# Lab notebook: a nanobody against a MazG-like protein

The target is the NTP pyrophosphohydrolase MazG putative catalytic core domain-containing protein from Chloroflexota.

Target sequence: MEFQKMVHRAMDLRKKYDLKETELYGSSSTASQLAEGFASDVSNLIKFMQAEHGQRDIANSTDRIESQLAHCLWSVITISQMRGIDLERAFMESMDRLETHMMEADE

Starting nanobody, the first template, numbered sequentially along the chain: DVQLVESGGGSVQAGGSLRLSCAASGKTDGLGLMGWFRQAPGKEREGVAAGNSFTHGTYYADSVKGRFTVSLDNAENTVYLQMNSLKPEDTALYYCAATRPRFVPLNDPEEFAYWGQGTQVTVSS

Predicted starting complex, target first:
């Protein structure tokens, strides 16, 4: 139930942005374009973590990690819903496969 | 309170590629859109492409769709313009621009508060 609440919240916000983008620019983002943005989010997360370890000089990097992770989750939810993917089911099946692989390696 | 510095301009033959960069410095928190305008001799300044730092949306003028790609590095406050399949009509002074509102018309330069000094792109036939 809590996950579906997050999905509804994420998609309500996406819809508002799609309407605004269409009004101003004549089109809104595709799933492919959002996936490119997600890659950028992950790159930023890496840079913030590097700053936390002193490898980069980025202001407020610790606080930005939290918000960046939330934004990554928003991207994943949005892309999955645009593609008609049941994300909760896909996640659980993926965890089952990883667990099975780990058990096989122990043999 | 925001400074924009472009680089990457130059001369290429038609069909070639160039990549422009623009780094923002100063009080860069809260910049909503960063992008590119161009002005050819005798023409008005026109919006080329922009990226939204909050939504990751990318927006393009019809004349460059499919040939140009804008991208943002939010951690480094940098916007890029990859220009492929360049044509002589792309010859112009290219300006980096930024604004704090998250959504403004791309064809309205008055809505962009911050500007670079420009970098020349010349495409010969």
């Amino acid at each position: 139930m809590e996950f579906q609440k997050m999905v509804h919240r994420a998609m309500d916000l996406r819809k508002k942005y799609d309407l605004k983008e269409t009004e101003l620019y004549g089109s809104s983002s595709t799933a492919s374009q959002l996936a490119e943005g997600f890659a950028s989010d992950v790159s930023n997360l890496i840079k913030f973590m590097q700053a936390e370890h002193g490898q980069r000089d980025i202001a407020n990097s610790t606080d930005r990690i939290e918000s960046q992770l939330a934004h990554c989750l928003w991207s994943v939810i949005t892309i999955s819903q645009m593609r008609g993917i049941d994300l909760e089911r896909a996640f659980m099946e993926s965890m089952d496969r990883l667990e099975t692989h780990m058990m096989e390696a122990d043999e | 309170d925001v400074q924009l510095v472009e680089s990457g301009g130059g001369s290429v033959q038609a069909g070639g590629s160039l990549r422009l960069s623009c780094a923002a410095s100063g009080k860069t928190d809260g910049l909503g859109l960063m992008g590119w305008f161009r002005q050819a001799p005798g023409k008005e300044r026109e919006g080329v492409a922009a990226g939204n730092s909050f939504t990751h949306g990318t927006y393009y003028a019809d004349s460059v769709k499919g040939r140009f790609t804008v991208s943002l590095d939010n951690a480094e406050n940098t916007v890029y313009l990859q220009m492929n399949s360049l044509k002589p009509e792309d010859t112009a002074l290219y300006y980096c621009a930024a604004t704090r509102p998250r959504f403004v018309p791309l064809n309205d330069p008055e809505e962009f508060a911050y500007w670079g000094q420009g970098t020349q792109v010349t495409v010969s036939s």

Every structure and every effect below was computed from modelled interfaces; none was measured at the bench.

## Tyr59 to Gly

Tyr59 sits in CDR2 of the binder, where it hydrogen-bonds to target Glu21 and rests against Glu21 and Tyr25. The swap to Gly removes the whole side chain. It is predicted to be deleterious, and the template stays as it was. The model does not settle on a reliable placement for Gly59, so its new contacts can't be read. The likely cost is the lost polar and aromatic contact, since Gly has no side chain to replace it.

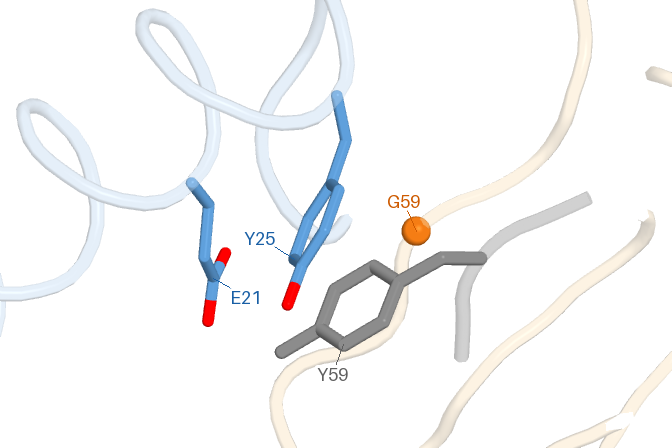
Tyr59 to Gly, with the old side chain gray, the new residue orange and target residues Glu21 and Tyr25 blue. Throughout, dashed lines are the polar contacts of just the one model drawn; some don't hold up in repeat predictions, and the text doesn't count them.

## Thr55 to Trp with Gly57 to Asn

Both swaps are in CDR2. Thr55 lies against target Tyr17, while Gly57 only grazes Glu21 and Ser29. Together, Trp55 and Asn57 are computed to be unfavorable, so neither is kept. The mutant's pose is too uncertain to show which contacts change. Both new side chains are much larger than the old ones, and crowding may be the problem, but the pair can't say which swap matters more.

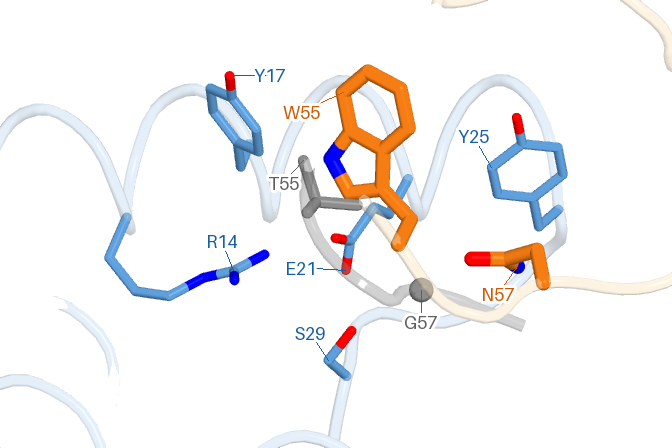
Thr55 to Trp and Gly57 to Asn, near target residues Arg14, Tyr17, Glu21, Tyr25 and Ser29.

## Arg102 to Gln

Arg102, in CDR3, hydrogen-bonds to target Tyr17. Its replacement, Gln, is also polar but shorter and uncharged. This swap is predicted to be beneficial, and Gln102 enters the template. The hydrogen bond to Tyr17 remains, and Gln102 now also lies against that ring. Nearby, Thr55 reaches Trp74 and Phe103 reaches Tyr25, although His56 no longer rests on Asp41. A neutral side chain probably suits the Tyr17 ring better than a charged one that has no acidic partner in the model.

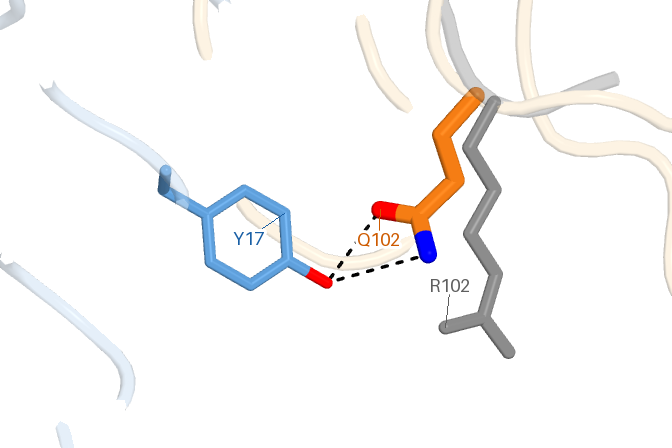
Arg102 to Gln, beside target Tyr17.

## Gln102 to Ile with Leu106 to Tyr

This mutant changes CDR3 twice. Gln102 holds the contacts with Tyr17 just described, and Leu106 lightly brushes target Tyr25. The combination is computed to be strongly unfavorable, and the template keeps Gln102 and Leu106. No dependable pose emerges, so the new contacts are unknown. Ile can't hydrogen-bond to Tyr17 through its side chain, which may account for part of the loss; the share due to Tyr106 is not separated here.

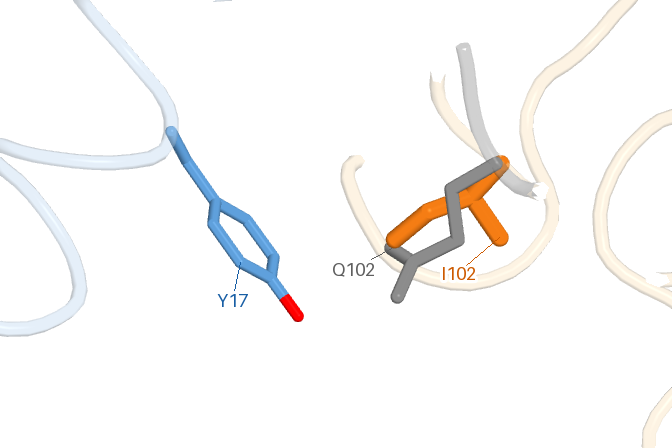
Gln102 to Ile, beside target Tyr17.

## Tyr59 to Gly, with Gln102 in place

The first swap returns on the newer template. Tyr59 again hydrogen-bonds to Glu21 and lies against Glu21 and Tyr25. Again the change is predicted to be deleterious, and Tyr59 stays. This time the pose is readable: Gly59 makes only slight contact with Tyr25, and Phe103 of the binder lets go of both Glu21 and Tyr25. The missing side chain probably costs contact directly, and the neighboring loop loses some as well.

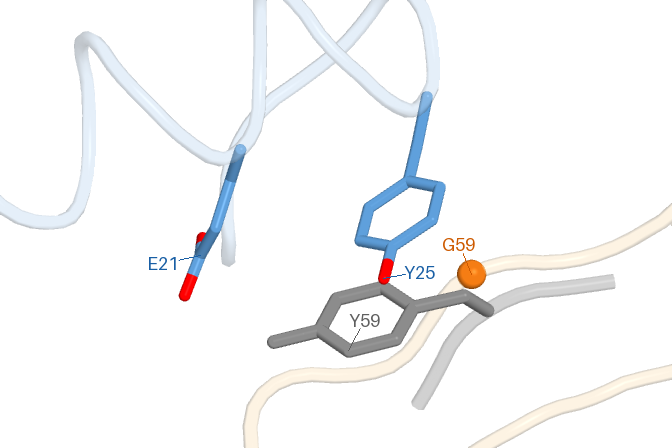
Tyr59 to Gly in the Gln102 template, near target residues Glu21 and Tyr25.

## Leu33 to Phe with Tyr59 to Ile

Leu33, in CDR1, just touches target Tyr25; Tyr59 has the contacts already described. Phe33 and Ile59 together are computed to be strongly unfavorable, and both are dropped. The modelled pose is not trustworthy enough to list contacts. Ile59 can't replace the side-chain hydrogen bond to Glu21, a plausible part of the loss, but the effect of Phe33 remains untested on its own.

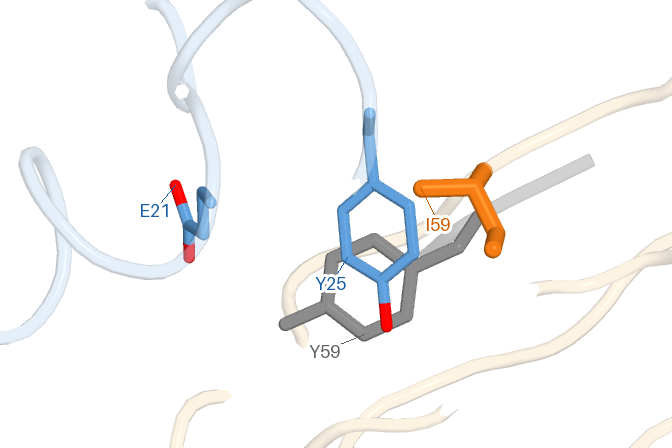
Tyr59 to Ile, near target residues Glu21 and Tyr25.

## Leu106 to Tyr

Here the CDR3 swap at 106 is made alone. Leu106 has only light contact with target Tyr25, and Tyr offers a larger, aromatic surface. Even so, the mutant is predicted to be deleterious, and Leu106 remains. Tyr106 does rest against Tyr25, but Thr55 loses Trp74, and both Tyr59 and Phe103 lose their packing against Glu21. The added bulk may disturb its neighbors more than the new aromatic contact repays.

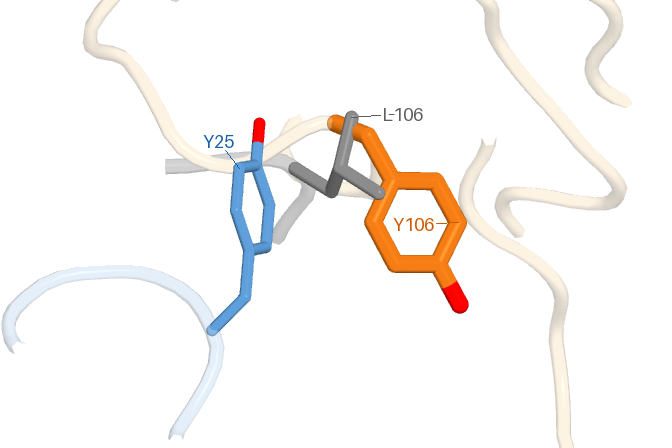
Leu106 to Tyr, beside target Tyr25.

## His56 to Tyr

His56, in CDR2, lies against target Gly37 and Ser40 and hydrogen-bonds to Asp41. Replacing it with Tyr is predicted to be neutral, so the template keeps His56. Tyr56 covers Gly37, Ser40 and Asp41, and its hydrogen bond goes to Asn44 instead. One polar contact seems to be exchanged for another, in keeping with the lack of any clear change.

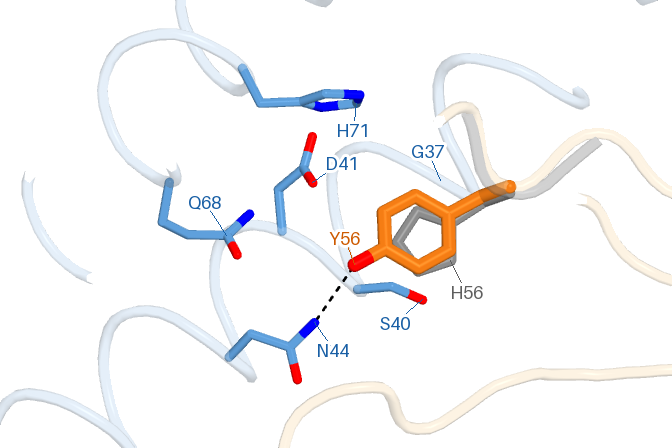
His56 to Tyr, near target residues Gly37, Ser40, Asp41, Asn44, Gln68 and His71.

## Thr55 to Ser

Thr55 currently lies against target Tyr17 and Trp74. Ser keeps the hydroxyl group but lacks the methyl. The swap is computed to be favorable, and Ser55 joins Gln102 in the template. Contact with Trp74 disappears while that with Tyr17 stays. Next door, the His56 side chain gains a hydrogen bond to the backbone of Gly37 and rests on Asp41 again. The smaller residue may give His56 more room to settle.

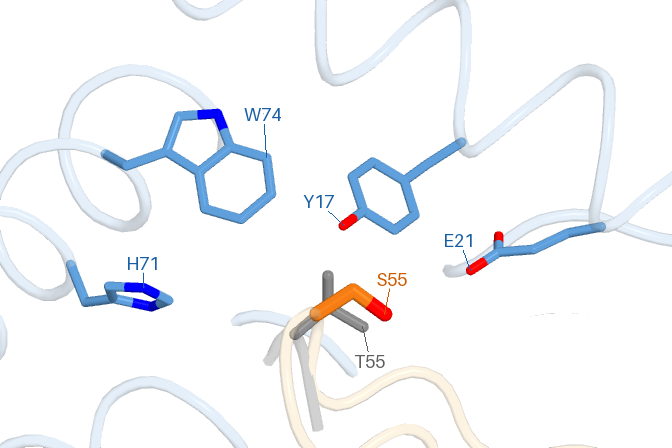
Thr55 to Ser, near target residues Tyr17, Glu21, His71 and Trp74.

## Phe54 to Met with Leu106 to Tyr

Phe54, in CDR2, makes slight contact with target Tyr17, His71 and Trp74; Leu106 now rests against Tyr25. The paired swap is predicted to be deleterious, and the template is unchanged. Met54 has the same slight contacts as Phe54, and Tyr106 stays on Tyr25. Ser55 gains a hydrogen bond to Glu21 and Glu76 gains contact with Lys47, yet Phe103 leaves Glu21 and Tyr25. The loss around Phe103 may outweigh the gains, but the blame can't be divided between the swaps.

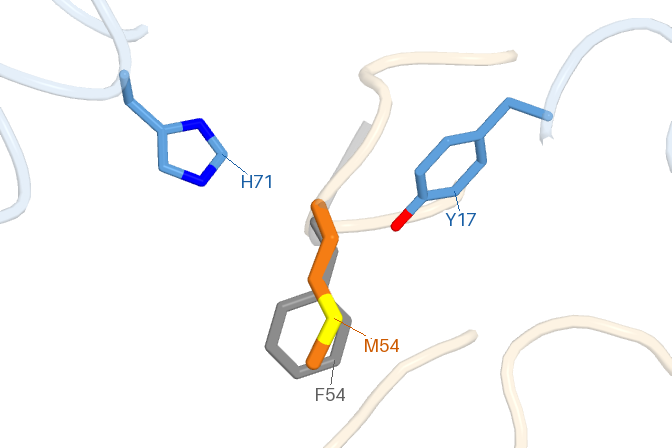
Phe54 to Met, near target residues Tyr17 and His71.

## Leu106 to Tyr with Phe112 to Tyr

Both positions are in CDR3. Leu106 rests against target Tyr25, whereas Phe112 has no lasting contact with the target. This double mutant is computed to be unfavorable, and neither swap is kept. Tyr106 still meets Tyr25 and Tyr112 still meets nothing, while Phe103 loses Glu21, Leu24 and Tyr25. Larger Tyr106 may be crowding Phe103, though an indirect effect of Tyr112 is not excluded.

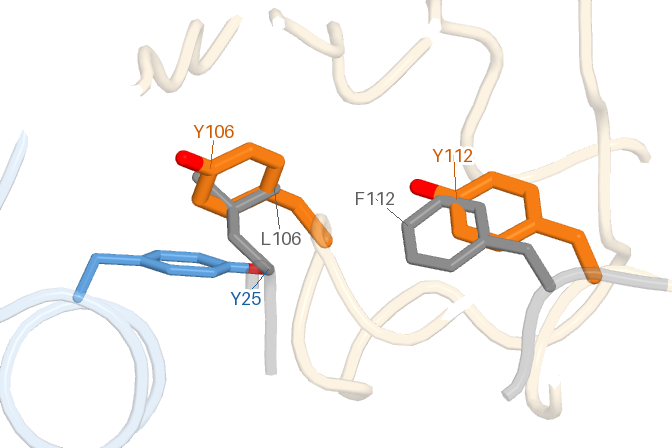
Leu106 to Tyr and Phe112 to Tyr, near target Tyr25.

## Glu110 to Gly

Glu110, also in CDR3, has no lasting contact with the target. Its swap to Gly removes a negative charge and is predicted to be neutral; Glu110 stays. Gly110 makes no contact either. The side chain of His56 loses its hydrogen bond to the Gly37 backbone, with no clear net effect. A residue this far from the target probably has little direct influence.

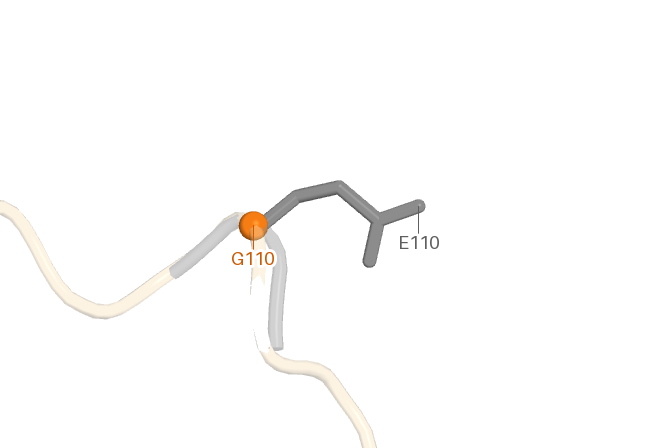
Glu110 to Gly, with no target residue close enough to be drawn.

## Tyr59 to Leu

Tyr59 still hydrogen-bonds to target Glu21 and lies against Glu21 and Tyr25. Leu preserves some greasy bulk but not the polar group. It is predicted to be deleterious, and Tyr59 is retained. Leu59 keeps contact with Tyr25 but loses Glu21, and Phe103 loses both of those target residues. The missing hydrogen bond is a likely contributor, because Leu has no polar side-chain group to offer Glu21.

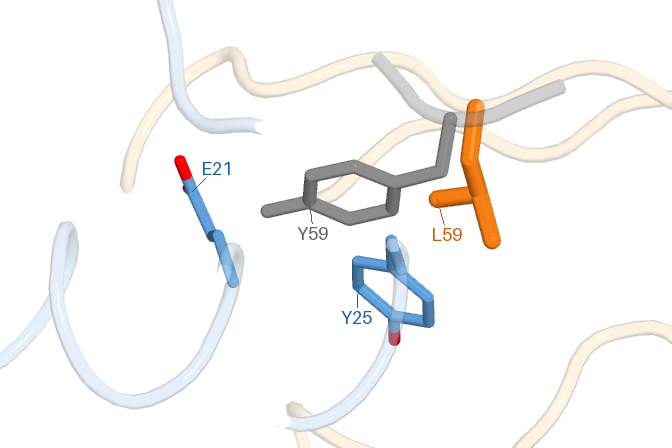
Tyr59 to Leu, near target residues Glu21 and Tyr25.

## Gly57 to Asn

This swap tests Asn57 without Trp55. Gly57 makes only slight contact with target Glu21 and Ser29. The mutant is computed to be unfavorable, so Gly57 stays. Asn57 in fact gains hydrogen bonds to Glu21 and Ser29, but His56 loses its bond to the Gly37 backbone and Phe103 loses Tyr25. The contacts alone don't settle why the balance is negative; the added side chain may disturb its neighbors.

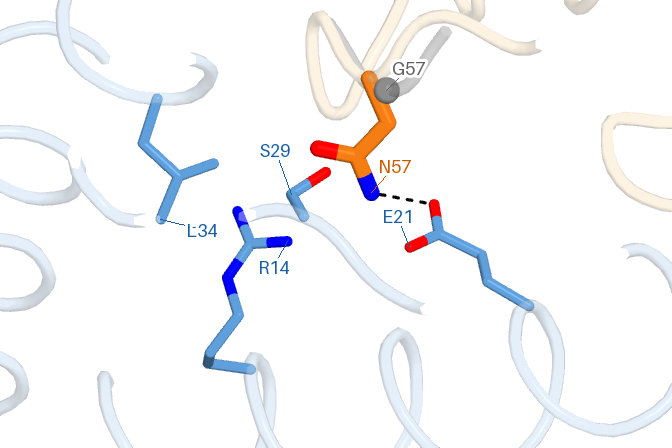
Gly57 to Asn, near target residues Arg14, Glu21, Ser29 and Leu34.

## Tyr59 to Gly with Leu106 to Tyr

Two familiar swaps now meet on the Ser55 and Gln102 template. Tyr59 holds Glu21 and Tyr25, and Leu106 rests against Tyr25. Together they are predicted to be beneficial, and both Gly59 and Tyr106 are carried forward. Tyr106 lies against Tyr25 and forms a backbone-to-backbone hydrogen bond with Leu24. Leu33 and Asn52 pick up contact with Tyr25, the latter with a hydrogen bond, while Phe103 loses Glu21 and Tyr25 and the Val104 backbone loses its bond to Tyr25. Removing one large side chain may make room for the other. Each swap alone was unfavorable, but before Ser55 was present, so the benefit belongs to the pair in this setting.

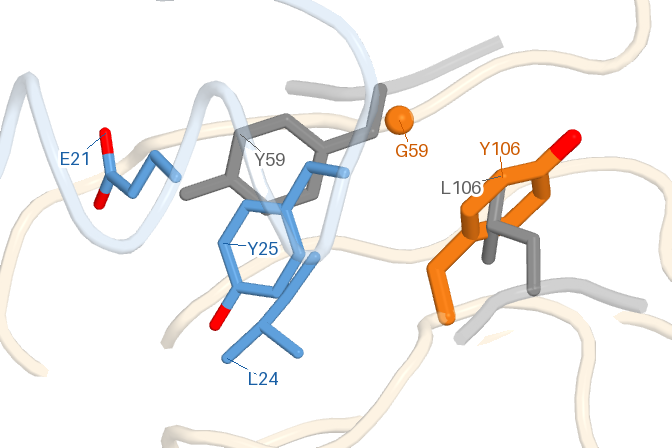
Tyr59 to Gly and Leu106 to Tyr, near target residues Glu21, Leu24 and Tyr25.

## Ser55 to Ala

Ser55 now lies against target Tyr17 and hydrogen-bonds to Glu21. Ala is similar in size but has no hydroxyl. The swap is computed to be strongly unfavorable, and Ser55 stays. Ala55 touches Tyr17 and Trp74, but the bond to Glu21 is gone, as are Asn52's packing against Tyr25 and Tyr106's backbone bond with Leu24. The lost hydroxyl is the simplest explanation.

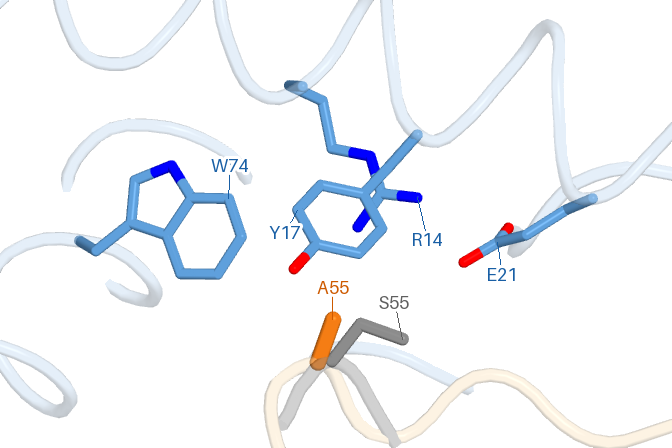
Ser55 to Ala, near target residues Arg14, Tyr17, Glu21 and Trp74.

## Asn52 to Val

Asn52, in CDR2, hydrogen-bonds to target Tyr25 and lies against it. Val, which is nonpolar, is predicted to be strongly deleterious here, and Asn52 is kept. The model gives no reliable arrangement for the mutant. Val's inability to make a side-chain hydrogen bond to Tyr25 probably matters.

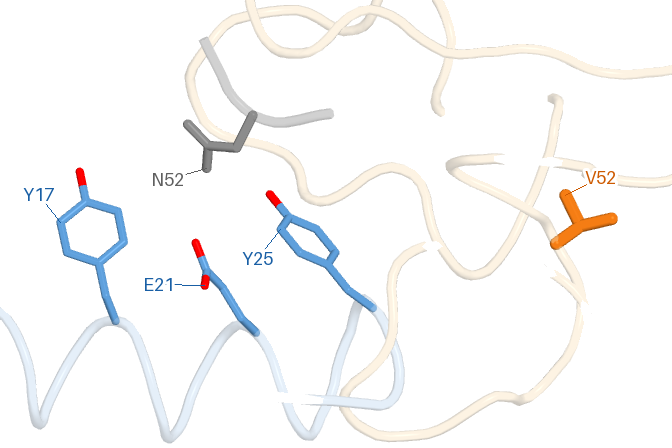
Asn52 to Val, laid onto the earlier design's pose, near target residues Tyr17, Glu21 and Tyr25.

## Val104 to Ile

Val104, in CDR3, has slight contact with target Leu24 and Tyr25. Ile adds one carbon. The swap is computed to be unfavorable, and Val104 remains. The backbone of Ile104 gains a hydrogen bond to Tyr25, but Leu33 and Asn52 lose their contacts with that same residue. Even this small increase in bulk may upset the arrangement around Tyr25.

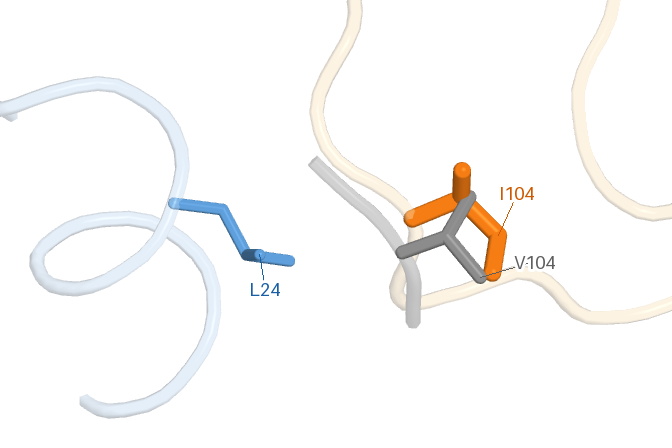
Val104 to Ile, beside target Leu24.

## The final design

The best design overall is the template carrying Ser55, Gly59, Gln102 and Tyr106. It is predicted to be much better than the starting nanobody, with moderate confidence in its modelled interface.

Final sequence: DVQLVESGGGSVQAGGSLRLSCAASGKTDGLGLMGWFRQAPGKEREGVAAGNSFSHGTGYADSVKGRFTVSLDNAENTVYLQMNSLKPEDTALYYCAATRPQFVPYNDPEEFAYWGQGTQVTVSS

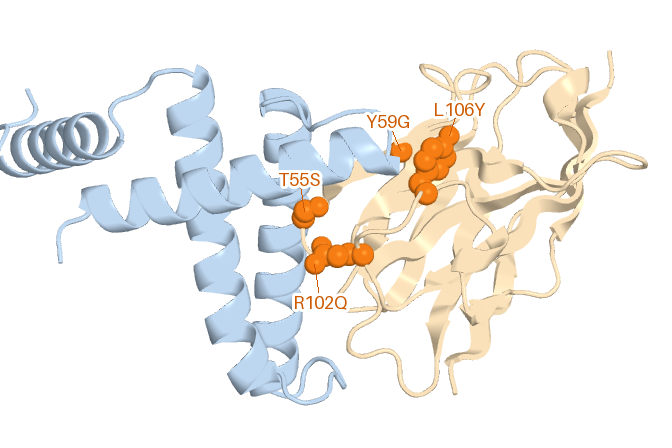
The whole final complex, with the target pale blue, the binder pale orange and the side chains that differ from the start as orange spheres.

## What this target wants from a binder

The predictions favor small or polar side chains in CDR2. At 55, a small residue with a hydroxyl does best, facing Tyr17 and Glu21; Ala fares badly, and Trp did so alongside Asn57. At 52, Asn serves Tyr25 and Val does not. Gly57 is better left bare, while 56 accepts His or Tyr near Asp41 and Asn44.

In CDR3, position 102 favors a neutral, polar Gln against Tyr17. Ile there looks poor, though it was tried only with Tyr106. Phe103 and Pro105 supply nonpolar contact with Leu24, and Val104 should not grow.

Positions 59 and 106 need to be chosen together around Tyr25: Tyr59 with Leu106, or, better in the Ser55 template, Gly59 with Tyr106. In the framework, Asp73 pairs with Lys47 and Glu76 with Arg56. Those acidic residues were never varied, but their charges suit these basic partners and seem worth keeping. What to avoid is greasy replacement of the polar contacts, and added bulk without room made for it.